# Recognition of a Bacterial GspH-Domain Protein by an Antibody Fv

The target is a general secretion pathway GspH domain-containing protein from Bacteria.

Target: MTGIDRFICAAAQVQMCIENDSCYTASAWELNVPDFVVIDLDKKVVSTTKASGLNRSTTFTSVSKSNGTLFLQGVEAGRAFSFVIDEATGRMTVAVARDGITVNVFGACTATNI

Starting antibody Fv, heavy and light chains: VH: QVQLQQSDAELVKPGASVKISCKASGYTLTSPIMHWAKQKPEQGLEWIGYIMVSTGNTKYNEKFKGKATLTADKSSSTAYMQLNSLTSEDSAVYFCKRFPGDHWGQGTTLTVSS VL: DIQMTQSPASLSVSVGETVTITCRASENIDQLLAWYQQKQGKSPQLLVYAISKLADGVPSRFSGSGSGTQYSLKINSLQSEDFGSYYCQHYNYETGTFGGGTRLEIK

Here is the predicted structure of the unmutated complex.
């Protein structure tokens, strides 16, 4: 295995907005948002931790970097997601869209490799 | 802390209608999604439907379409469930439950007796 | 709609025993499963969420597990306060489908 750039990211704040309704603060678990994800830039994969036992994994459709910021996009189970990660601070923002719902996730990542 | 207070027990005759209330109170007065469930004596829980208190938007379990009507009063943070054309099969305890979170009302006992 | 099949429907067991309650979903529920305990005459109380996370104040003798369509609740070293009814629930903002329940009785 050749894991070159890997991050562990934690969800700290989650918000759900519903079409024609308000936005609600919710717990990550209520919205199927894992508390932690592992991002492998070499494999272009986001996955859950082994400790969680969730066994979820998704390939990014786009991975790019510009001026120390990572941009990661993908599609999974009828939803589109976009990660923005500041490599210097580890601050993470995720926007998720699916039918009639948006989910916003705020958190942080830390490098785990090399 | 959010608390859900349901209306008192009801004793009604077959063919009547009844309206059960569920009032939310506490430090967090966000307009929740209110779910309703039915529990017949010594039986399991059945999900009836939900209402988005802020908009009045509803969804129903197909089994309860035509039986139950969910409404809400946004200004009082109160959700209502009306049950129509009552029969002995409608005798049960009815619960409201808030989403997000784990907040249940105390239950409202409905007895339909000739 | 998703169906939740819970087993057994009842158990008669003694204090100190270990019990396992299972819940099967008709399709993959993406691990959106919670367990509730209900005492007679009371509303349900959240016991386990996100498959394996204990709600506040729940003793460590309770544990949850599962994935896909198969989920379990385990109670180690059963105590007298653990008797009552147990329900699994597939949860999301659109549905709240419950299993049929398990009545746990003292032998």
């Amino acid at each position: 295995m050749t894991g070159i750039d890997r991050f562990i990211c934690a969800a700290a704040q989650v918000q759900m907005c519903i079409e024609n309704d308000s936005c609600y603060t919710a717990s990550a678990w209520e919205l199927n948002v894992p508390d932690f994800v592992v991002i492998d830039l070499d494999k272009k994969v986001v996955s859950t931790t082994k400790a969680s036992g969730l066994n979820r994994s998704t390939t990014f459709t786009s991975v790019s970097k510009s001026n120390g910021t990572l941009f990661l996009q993908g599609v999974e189970a009828g939803r589109a997601f976009s990660f923005v990660i500041d490599e210097a601070t580890g601050r993470m923002t995720v926007a998720v869209a699916r039918d009639g719902i948006t989910v916003n996730v705020f958190g942080a990542c830390t490098a785990t490799n090399i | 802390q959010v608390q859900l207070q349901q209306s008192d027990a009801e004793l009604v005759k077959p063919g009547a209608s009844v309206k059960i209330s569920c009032k939310a109170s506490g430090y967090t007065l966000t307009s929740p999604i209110m779910h309703w469930a039915k529990q017949k004596p010594e039986q399991g829980l059945e999900w009836i439907g939900y209402i988005m208190v802020s908009t009045g938007n509803t969804k129903y379990n197909e089994k309860f379409k035509g039986k139950a009507t969910l409404t809400a009063d946004k200004s009082s943070s109160t959700a209502y469930m009306q049950l129509n054309s009552l029969t002995s099969e409608d005798s049960a305890v009815y619960f409201c439950k808030r989403f997000p979170g784990d907040h249940w009302g105390q239950g409202t006992t409905l007895t339909v007796s000739s | 709609d998703i169906q939740m099949t819970q087993s057994p429907a009842s158990l008669s067991v003694s204090v100190g025993e270990t019990v396992t309650i299972t819940c099967r979903a008709s399709e993959n529920i993406d691990q959106l499963l919670a367990w509730y305990q209900q005492k007679q005459g009371k509303s349900p109380q959240l016991l386990v969420y996100a498959i394996s996370k204990l709600a506040d104040g729940v003793p460590s003798r309770f544990s949850g597990s599962g994935s896909g369509t198969q989920y379990s609740l385990k109670i180690n070293s059963l105590q007298s306060e653990d008797f009552g009814s147990y329900y699994c629930q597939h949860y999301n903002y659109e549905t709240g489908t419950f299993g049929g329940g398990t009545r746990l009785e003292i032998k």

Every structure and every binding effect described here was computed, not measured. Residues are numbered sequentially along each chain.

## Heavy G101→D / light A50→T / light Y93→F

With heavy G101→D / light A50→T / light Y93→F in place, the target was predicted to be engaged worse than by the current lead, the starting design, which was therefore kept. In that lead, the backbone of heavy G101 (CDR-H3) hydrogen-bonded to target E30, light A50 (CDR-L2) lay against W29, and light Y93 (CDR-L3) covered I18 and I101. The variant's own contacts could not be modelled reliably. An acid at heavy 101 would bring negative charge toward E30, which may have contributed, but the changes were not separated.

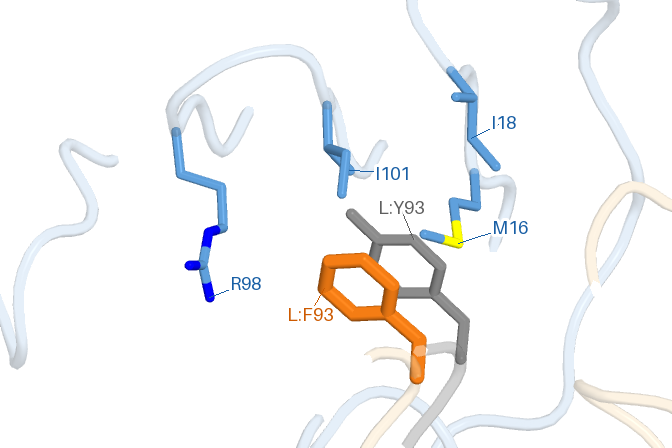
Light Y93→F in close-up with target residues M16, I18, R98 and I101; the old side chain is gray, the new one orange and the target's residues blue. Throughout, dashed lines are the polar contacts of just the one model drawn; the text counts only contacts that most of the models share.

## Heavy S54→H / heavy G101→Y

If you made heavy S54→H / heavy G101→Y in this binder, predicted binding to the target went down, and the lead stayed as it was. Heavy S54, in CDR-H2, had hydrogen-bonded to target D21, while heavy G101 held E30 through its backbone. No trustworthy placement emerged for either new side chain. Histidine is much larger than serine and may have been harder to accommodate beside D21, though this pair cannot show which change mattered.

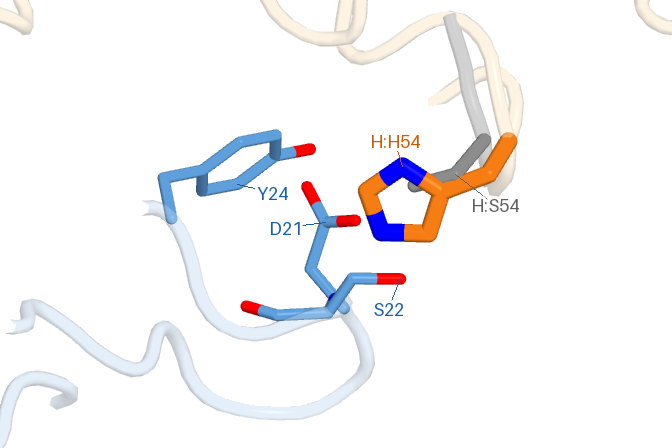
Heavy S54→H, laid onto the earlier design's pose, with target residues D21, S22 and Y24.

## Heavy S54→V / heavy F99→L

Heavy S54→V / heavy F99→L: by prediction, a worse binder, so the lead was unchanged. Valine cannot make the side-chain hydrogen bond that heavy S54 made to target D21. Heavy F99, in CDR-H3, had rested on M16 and E30; leucine is nonpolar too, but smaller and without a ring. That reduced surface may have cost contact, although the model did not settle where the new residues sat.

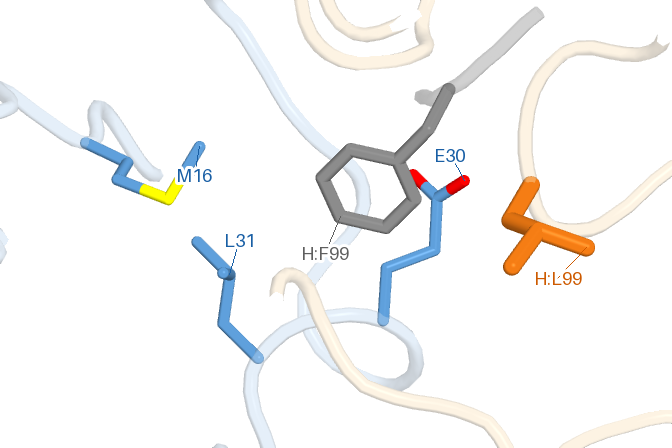
Heavy F99→L, laid onto the earlier design's pose, with target residues M16, E30 and L31.

## Heavy P32→I / heavy F99→E / light Q31→V

Binding to the target was what was examined for the heavy P32→I / heavy F99→E / light Q31→V variant, and the predicted result was a large loss relative to the current lead, which was retained. Heavy P32 (CDR-H1) had only grazed target Y24. Heavy F99 had covered M16 and E30, and light Q31 (CDR-L1) had touched L54 and hydrogen-bonded to its backbone. The new arrangement was too uncertain to interpret. Glutamate at heavy 99 would set one negative charge near another, that of E30, a likely but unisolated source of trouble.

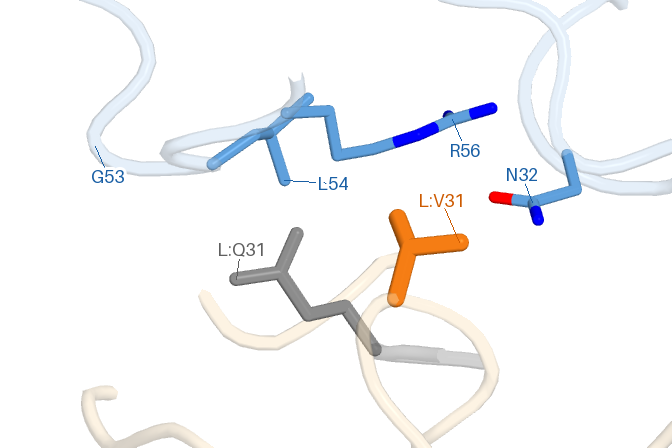
Light Q31→V, laid onto the earlier design's pose, with target residues N32, G53, L54 and R56.

## Heavy M52→Q / heavy P100→I

Carrying heavy M52→Q / heavy P100→I, the binder was expected to attach to the target less firmly, and the lead was not replaced. Heavy M52, in CDR-H2, had packed against target I18 and D21; heavy P100, in CDR-H3, had met A26. The variant's contacts could not be assigned with confidence. Glutamine's polar amide is probably a poorer neighbor for I18 than methionine's nonpolar chain, but P100→I may also have contributed.

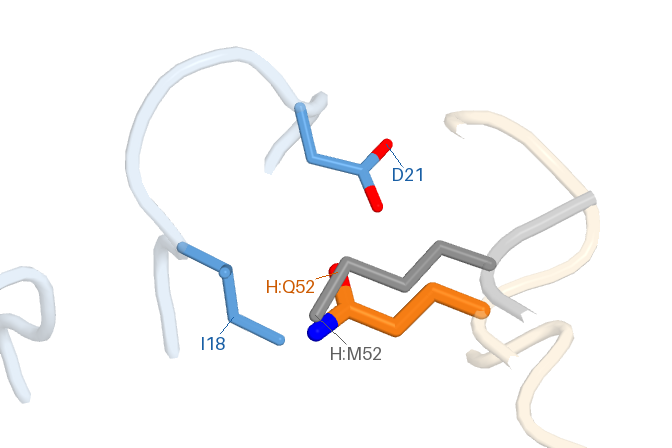
Heavy M52→Q in close-up with target residues I18 and D21.

## Heavy P32→G / heavy G101→A

With heavy P32→G / heavy G101→A in place, the target was predicted to be engaged about as well as by the current lead, which was kept. The backbone of heavy G32 now hydrogen-bonded to target D21, where P32 had made only slight contact with Y24. Heavy A101 preserved the backbone hydrogen bond to E30. The binder's pose shifted: heavy M52 moved from I18 to I101, heavy S54 exchanged its bond to D21 for the backbone of E19 and contact with N20, and heavy T55 left D21. These gains and losses may have roughly balanced.

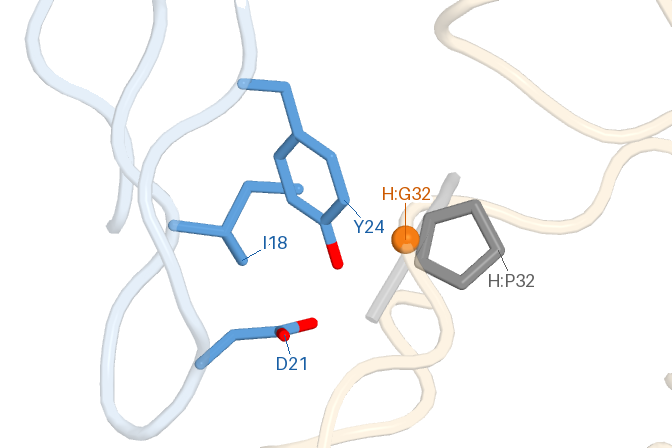
Heavy P32→G, with the old binder laid onto the new pose, and target residues I18, D21 and Y24.

## Heavy F99→I / light Y93→N

If you made heavy F99→I / light Y93→N in this binder, predicted binding to the target went down, leaving the lead in place. Heavy F99 had packed on target M16 and E30, and light Y93 on I18 and I101. The modelled interface was not dependable enough to say what replaced those contacts. Asparagine is small and polar, and so probably covered the two isoleucines poorly; the loss of the ring at heavy 99 remains a second possible cause.

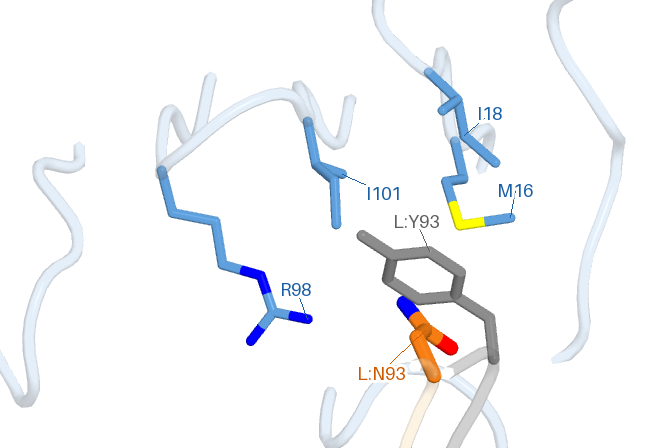
Light Y93→N, laid onto the earlier design's pose, with target residues M16, I18, R98 and I101.

## Heavy S54→R / heavy F99→Y / light Y93→G

Heavy S54→R / heavy F99→Y / light Y93→G: by prediction, a worse binder, and the lead was unchanged. Arginine replaced the serine that had hydrogen-bonded to target D21, tyrosine the phenylalanine on M16 and E30, and glycine the tyrosine on I18 and I101. Their new positions remained unclear. Glycine has no side chain with which to cover the isoleucines, a plausible reason for the loss, but the three changes came together.

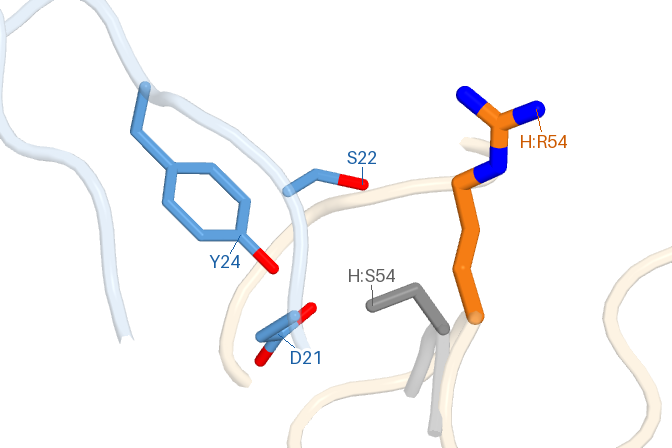
Heavy S54→R, laid onto the earlier design's pose, with target residues D21, S22 and Y24.

## Heavy S54→P / light Y93→F

Binding to the target was what was examined for the heavy S54→P / light Y93→F variant, and the predicted result was near parity with the current lead, which was kept. Heavy P54 gave up the hydrogen bond to target D21 but packed on both I18 and D21. Light F93 stayed on I101 and left I18. As the pose shifted, heavy P32 reached I18 and the side chain of heavy K74, a framework residue, bonded to the backbone of N20. Heavy M52 lost I18, T55 lost D21 and P100 lost A26. New nonpolar contact may have offset what was given up.

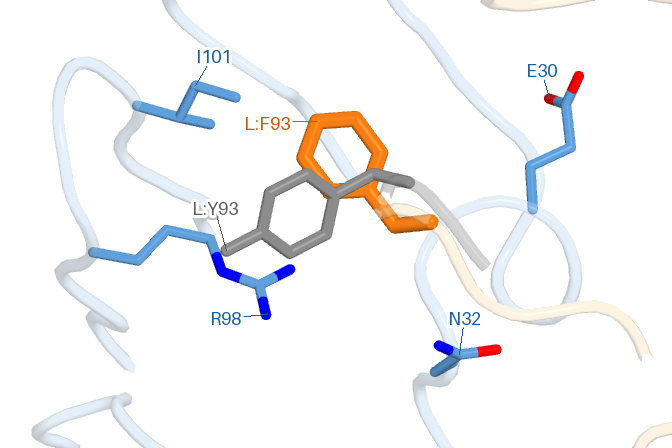
Light Y93→F, with the old binder laid onto the new pose, and target residues E30, N32, R98 and I101.

## Heavy T28→N / light Y91→V

Carrying heavy T28→N / light Y91→V, the binder was expected to attach to the target far more firmly, and it became the current lead. Light V91, in CDR-L3, kept the contact with target W29 but left E30. Nearby, light Q31 gained W29 and moved its hydrogen bond from the backbone of L54 to that of V33, while light D30 reached N32. The smaller valine may have made room for this rearrangement. Heavy residue 28, in CDR-H1, had no steady contact before or after, yet its share was not tested separately.

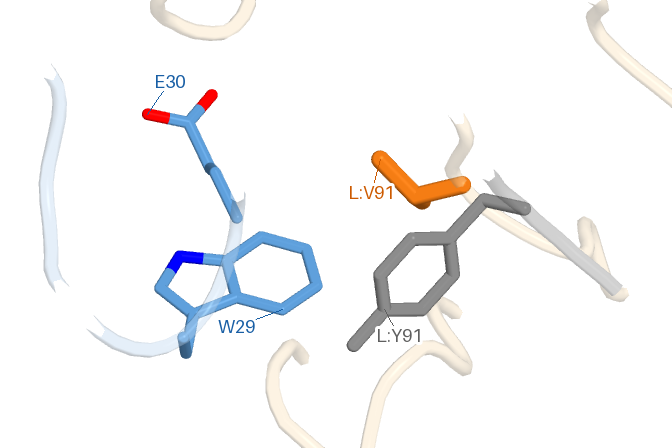
Light Y91→V in close-up with target residues W29 and E30.

## Heavy N57→K / light S52→T / light A55→E

With heavy N57→K / light S52→T / light A55→E in place, the target was predicted to be engaged better than by the current lead, and this variant took over that role. Heavy N57, in CDR-H2, had hydrogen-bonded to target D21 and the backbone of N20; K57 instead formed a salt bridge with D99. Heavy P32 gained I18 and Y24, and heavy I33 moved from Y24 to I18. Heavy M52 lost D21, and heavy S54 its bond to S22. The pairing of opposite charges may have helped. Light residues 52 and 55, in CDR-L2, made no steady contact in either design, but their effects were not isolated.

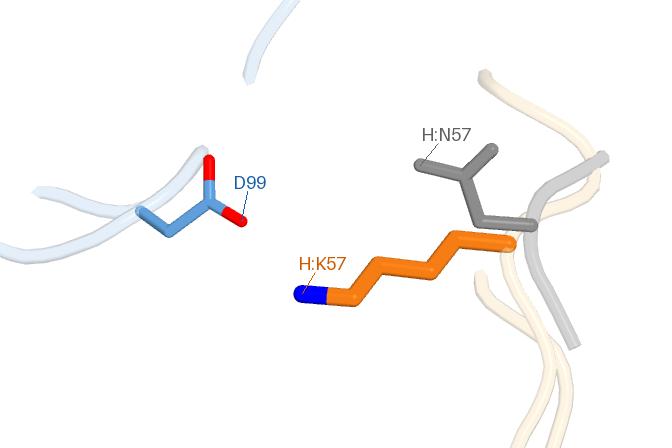
Heavy N57→K, with the old binder laid onto the new pose, and target residue D99.

## Heavy I33→L / light Y93→D

If you made heavy I33→L / light Y93→D in this binder, predicted binding to the target went down sharply, so the lead stayed. Heavy L33 (CDR-H1) now made only marginal contact with target I18. Light Y93 had packed on R98 and I101; D93 formed salt bridges with R79 and R98 instead. Heavy S54 gained N20, but heavy P100 lost A26, and light D30 traded N32 for L54. The new charge pairs apparently did not repay the lost nonpolar cover on I101, though I33→L may share the blame.

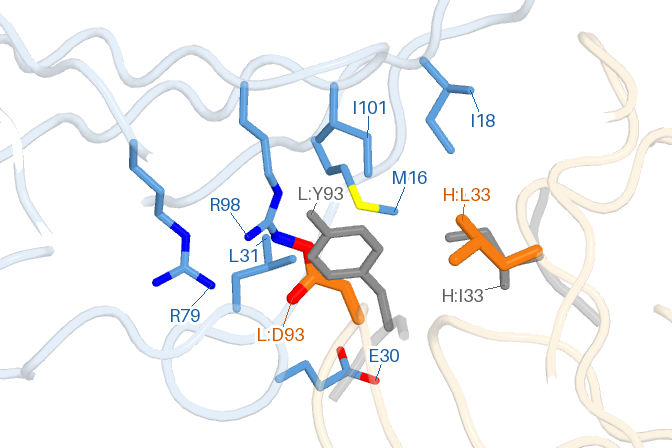
Light Y93→D and heavy I33→L with target residues M16, I18, E30, L31, R79, R98 and I101.

## Heavy R98→K / heavy G101→Y

Heavy R98→K / heavy G101→Y: by prediction, almost no change in binding, and the lead was retained. Heavy R98, in CDR-H3, had just brushed target Y24, a contact K98 did not keep. Heavy Y101 packed on T25, A26 and S27, hydrogen-bonded to the backbone of A26 and S27, and preserved the binder's backbone bond to E30. Heavy I33, however, lost I18. The contacts alone do not explain why so much added contact brought no clear predicted gain.

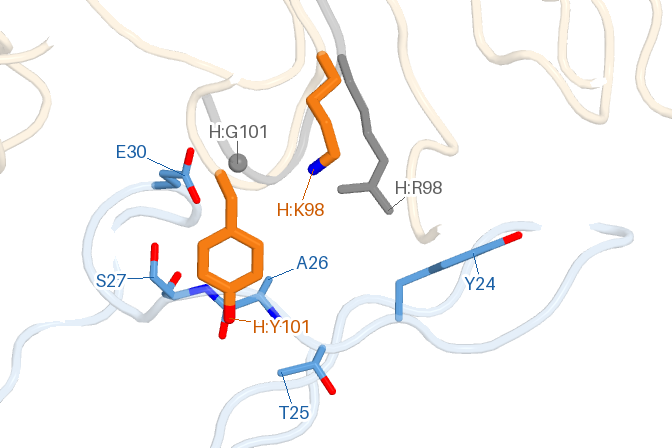
Heavy G101→Y and heavy R98→K with target residues Y24, T25, A26, S27 and E30.

## Heavy L29→A / light Y93→I

Binding to the target was what was examined for the heavy L29→A / light Y93→I variant, and the predicted result was a gain over the current lead, which it replaced. Light I93 kept contact with target I101 and exchanged R98 for L31. A nonpolar side chain between nonpolar neighbors is a reasonable explanation. Heavy residue 29, in CDR-H1, made no steady contact before or after, but its contribution was not isolated.

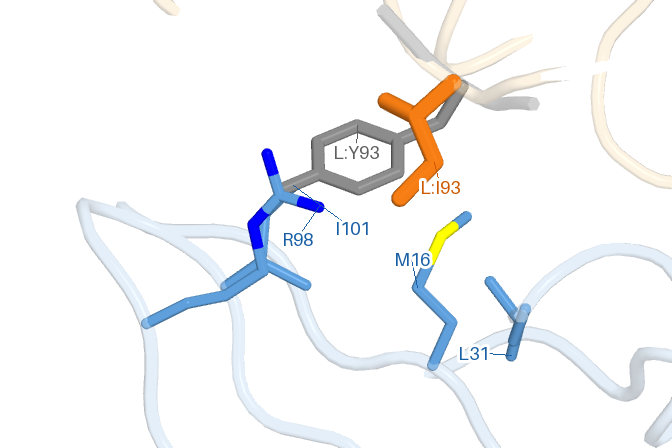
Light Y93→I in close-up with target residues M16, L31, R98 and I101.

## Heavy R98→I / light D30→S

Carrying heavy R98→I / light D30→S, the binder was expected to attach to the target far less firmly, and the lead was kept. Heavy I98 lost the faint contact with target Y24. Light S30 hydrogen-bonded to N32 and R56, but D30's packing against both was gone. Losing aspartate's negative charge near the positive R56 may have hurt, although the change at heavy 98 could also have mattered.

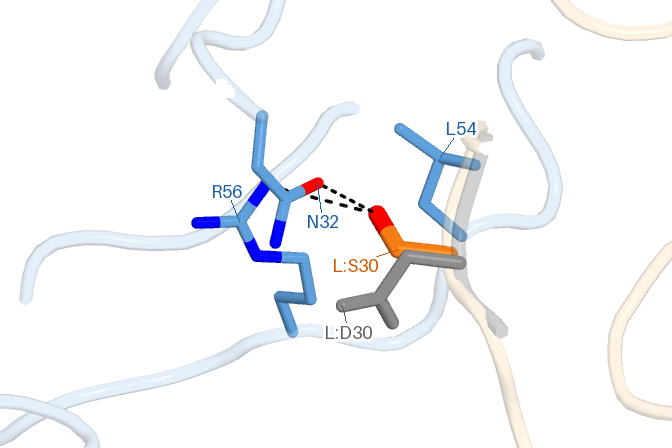
Light D30→S in close-up with target residues N32, L54 and R56.

## The best design

The best design overall was the heavy L29→A / light Y93→I variant, which also carried heavy T28→N / heavy N57→K and light S52→T / light A55→E / light Y91→V. It was predicted to bind far better than the starting design.

Final antibody Fv, heavy and light chains: VH: QVQLQQSDAELVKPGASVKISCKASGYNATSPIMHWAKQKPEQGLEWIGYIMVSTGKTKYNEKFKGKATLTADKSSSTAYMQLNSLTSEDSAVYFCKRFPGDHWGQGTTLTVSS VL: DIQMTQSPASLSVSVGETVTITCRASENIDQLLAWYQQKQGKSPQLLVYAITKLEDGVPSRFSGSGSGTQYSLKINSLQSEDFGSYYCQHVNIETGTFGGGTRLEIK

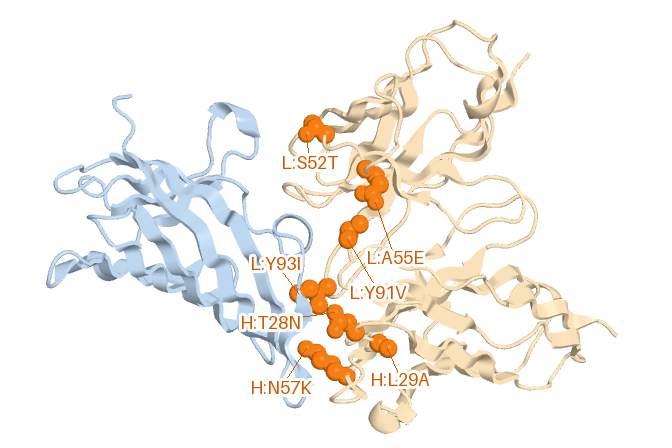
The whole final complex, with the target pale blue, the binder pale orange and the side chains that differ from the start as orange spheres.

## What this target wants from a binder

The predictions favored a light chain that surrounds target W29. In the final model, light Q31, L32, Y49, A50 and V91 all touched it, and a compact nonpolar residue at 91 accompanied the largest gain. Light 93 favored a nonpolar side chain facing L31 and I101: isoleucine came with a gain, phenylalanine had mixed results in different company, and asparagine, glycine and aspartate appeared only in weaker variants.

On the heavy chain, F99 covered M16, E30 and L31. Every replacement there came with a predicted loss, always alongside other changes, so keeping phenylalanine is the cautious choice. Nonpolar residues at heavy 33 and 52 suited I18. Heavy 101 tolerated alanine, and tyrosine in one of two settings, while its backbone held E30; an acid there is best avoided.

Charge should be matched to its surroundings. Light K53 paired with D35 and light E94 with R98, while light D30 lay beside N32 and R56. Heavy K57 met D99 when it was introduced, though that pairing was not among the final contacts. The predictions advise against acids facing E30, and against trading nonpolar cover near I101 for a new salt bridge.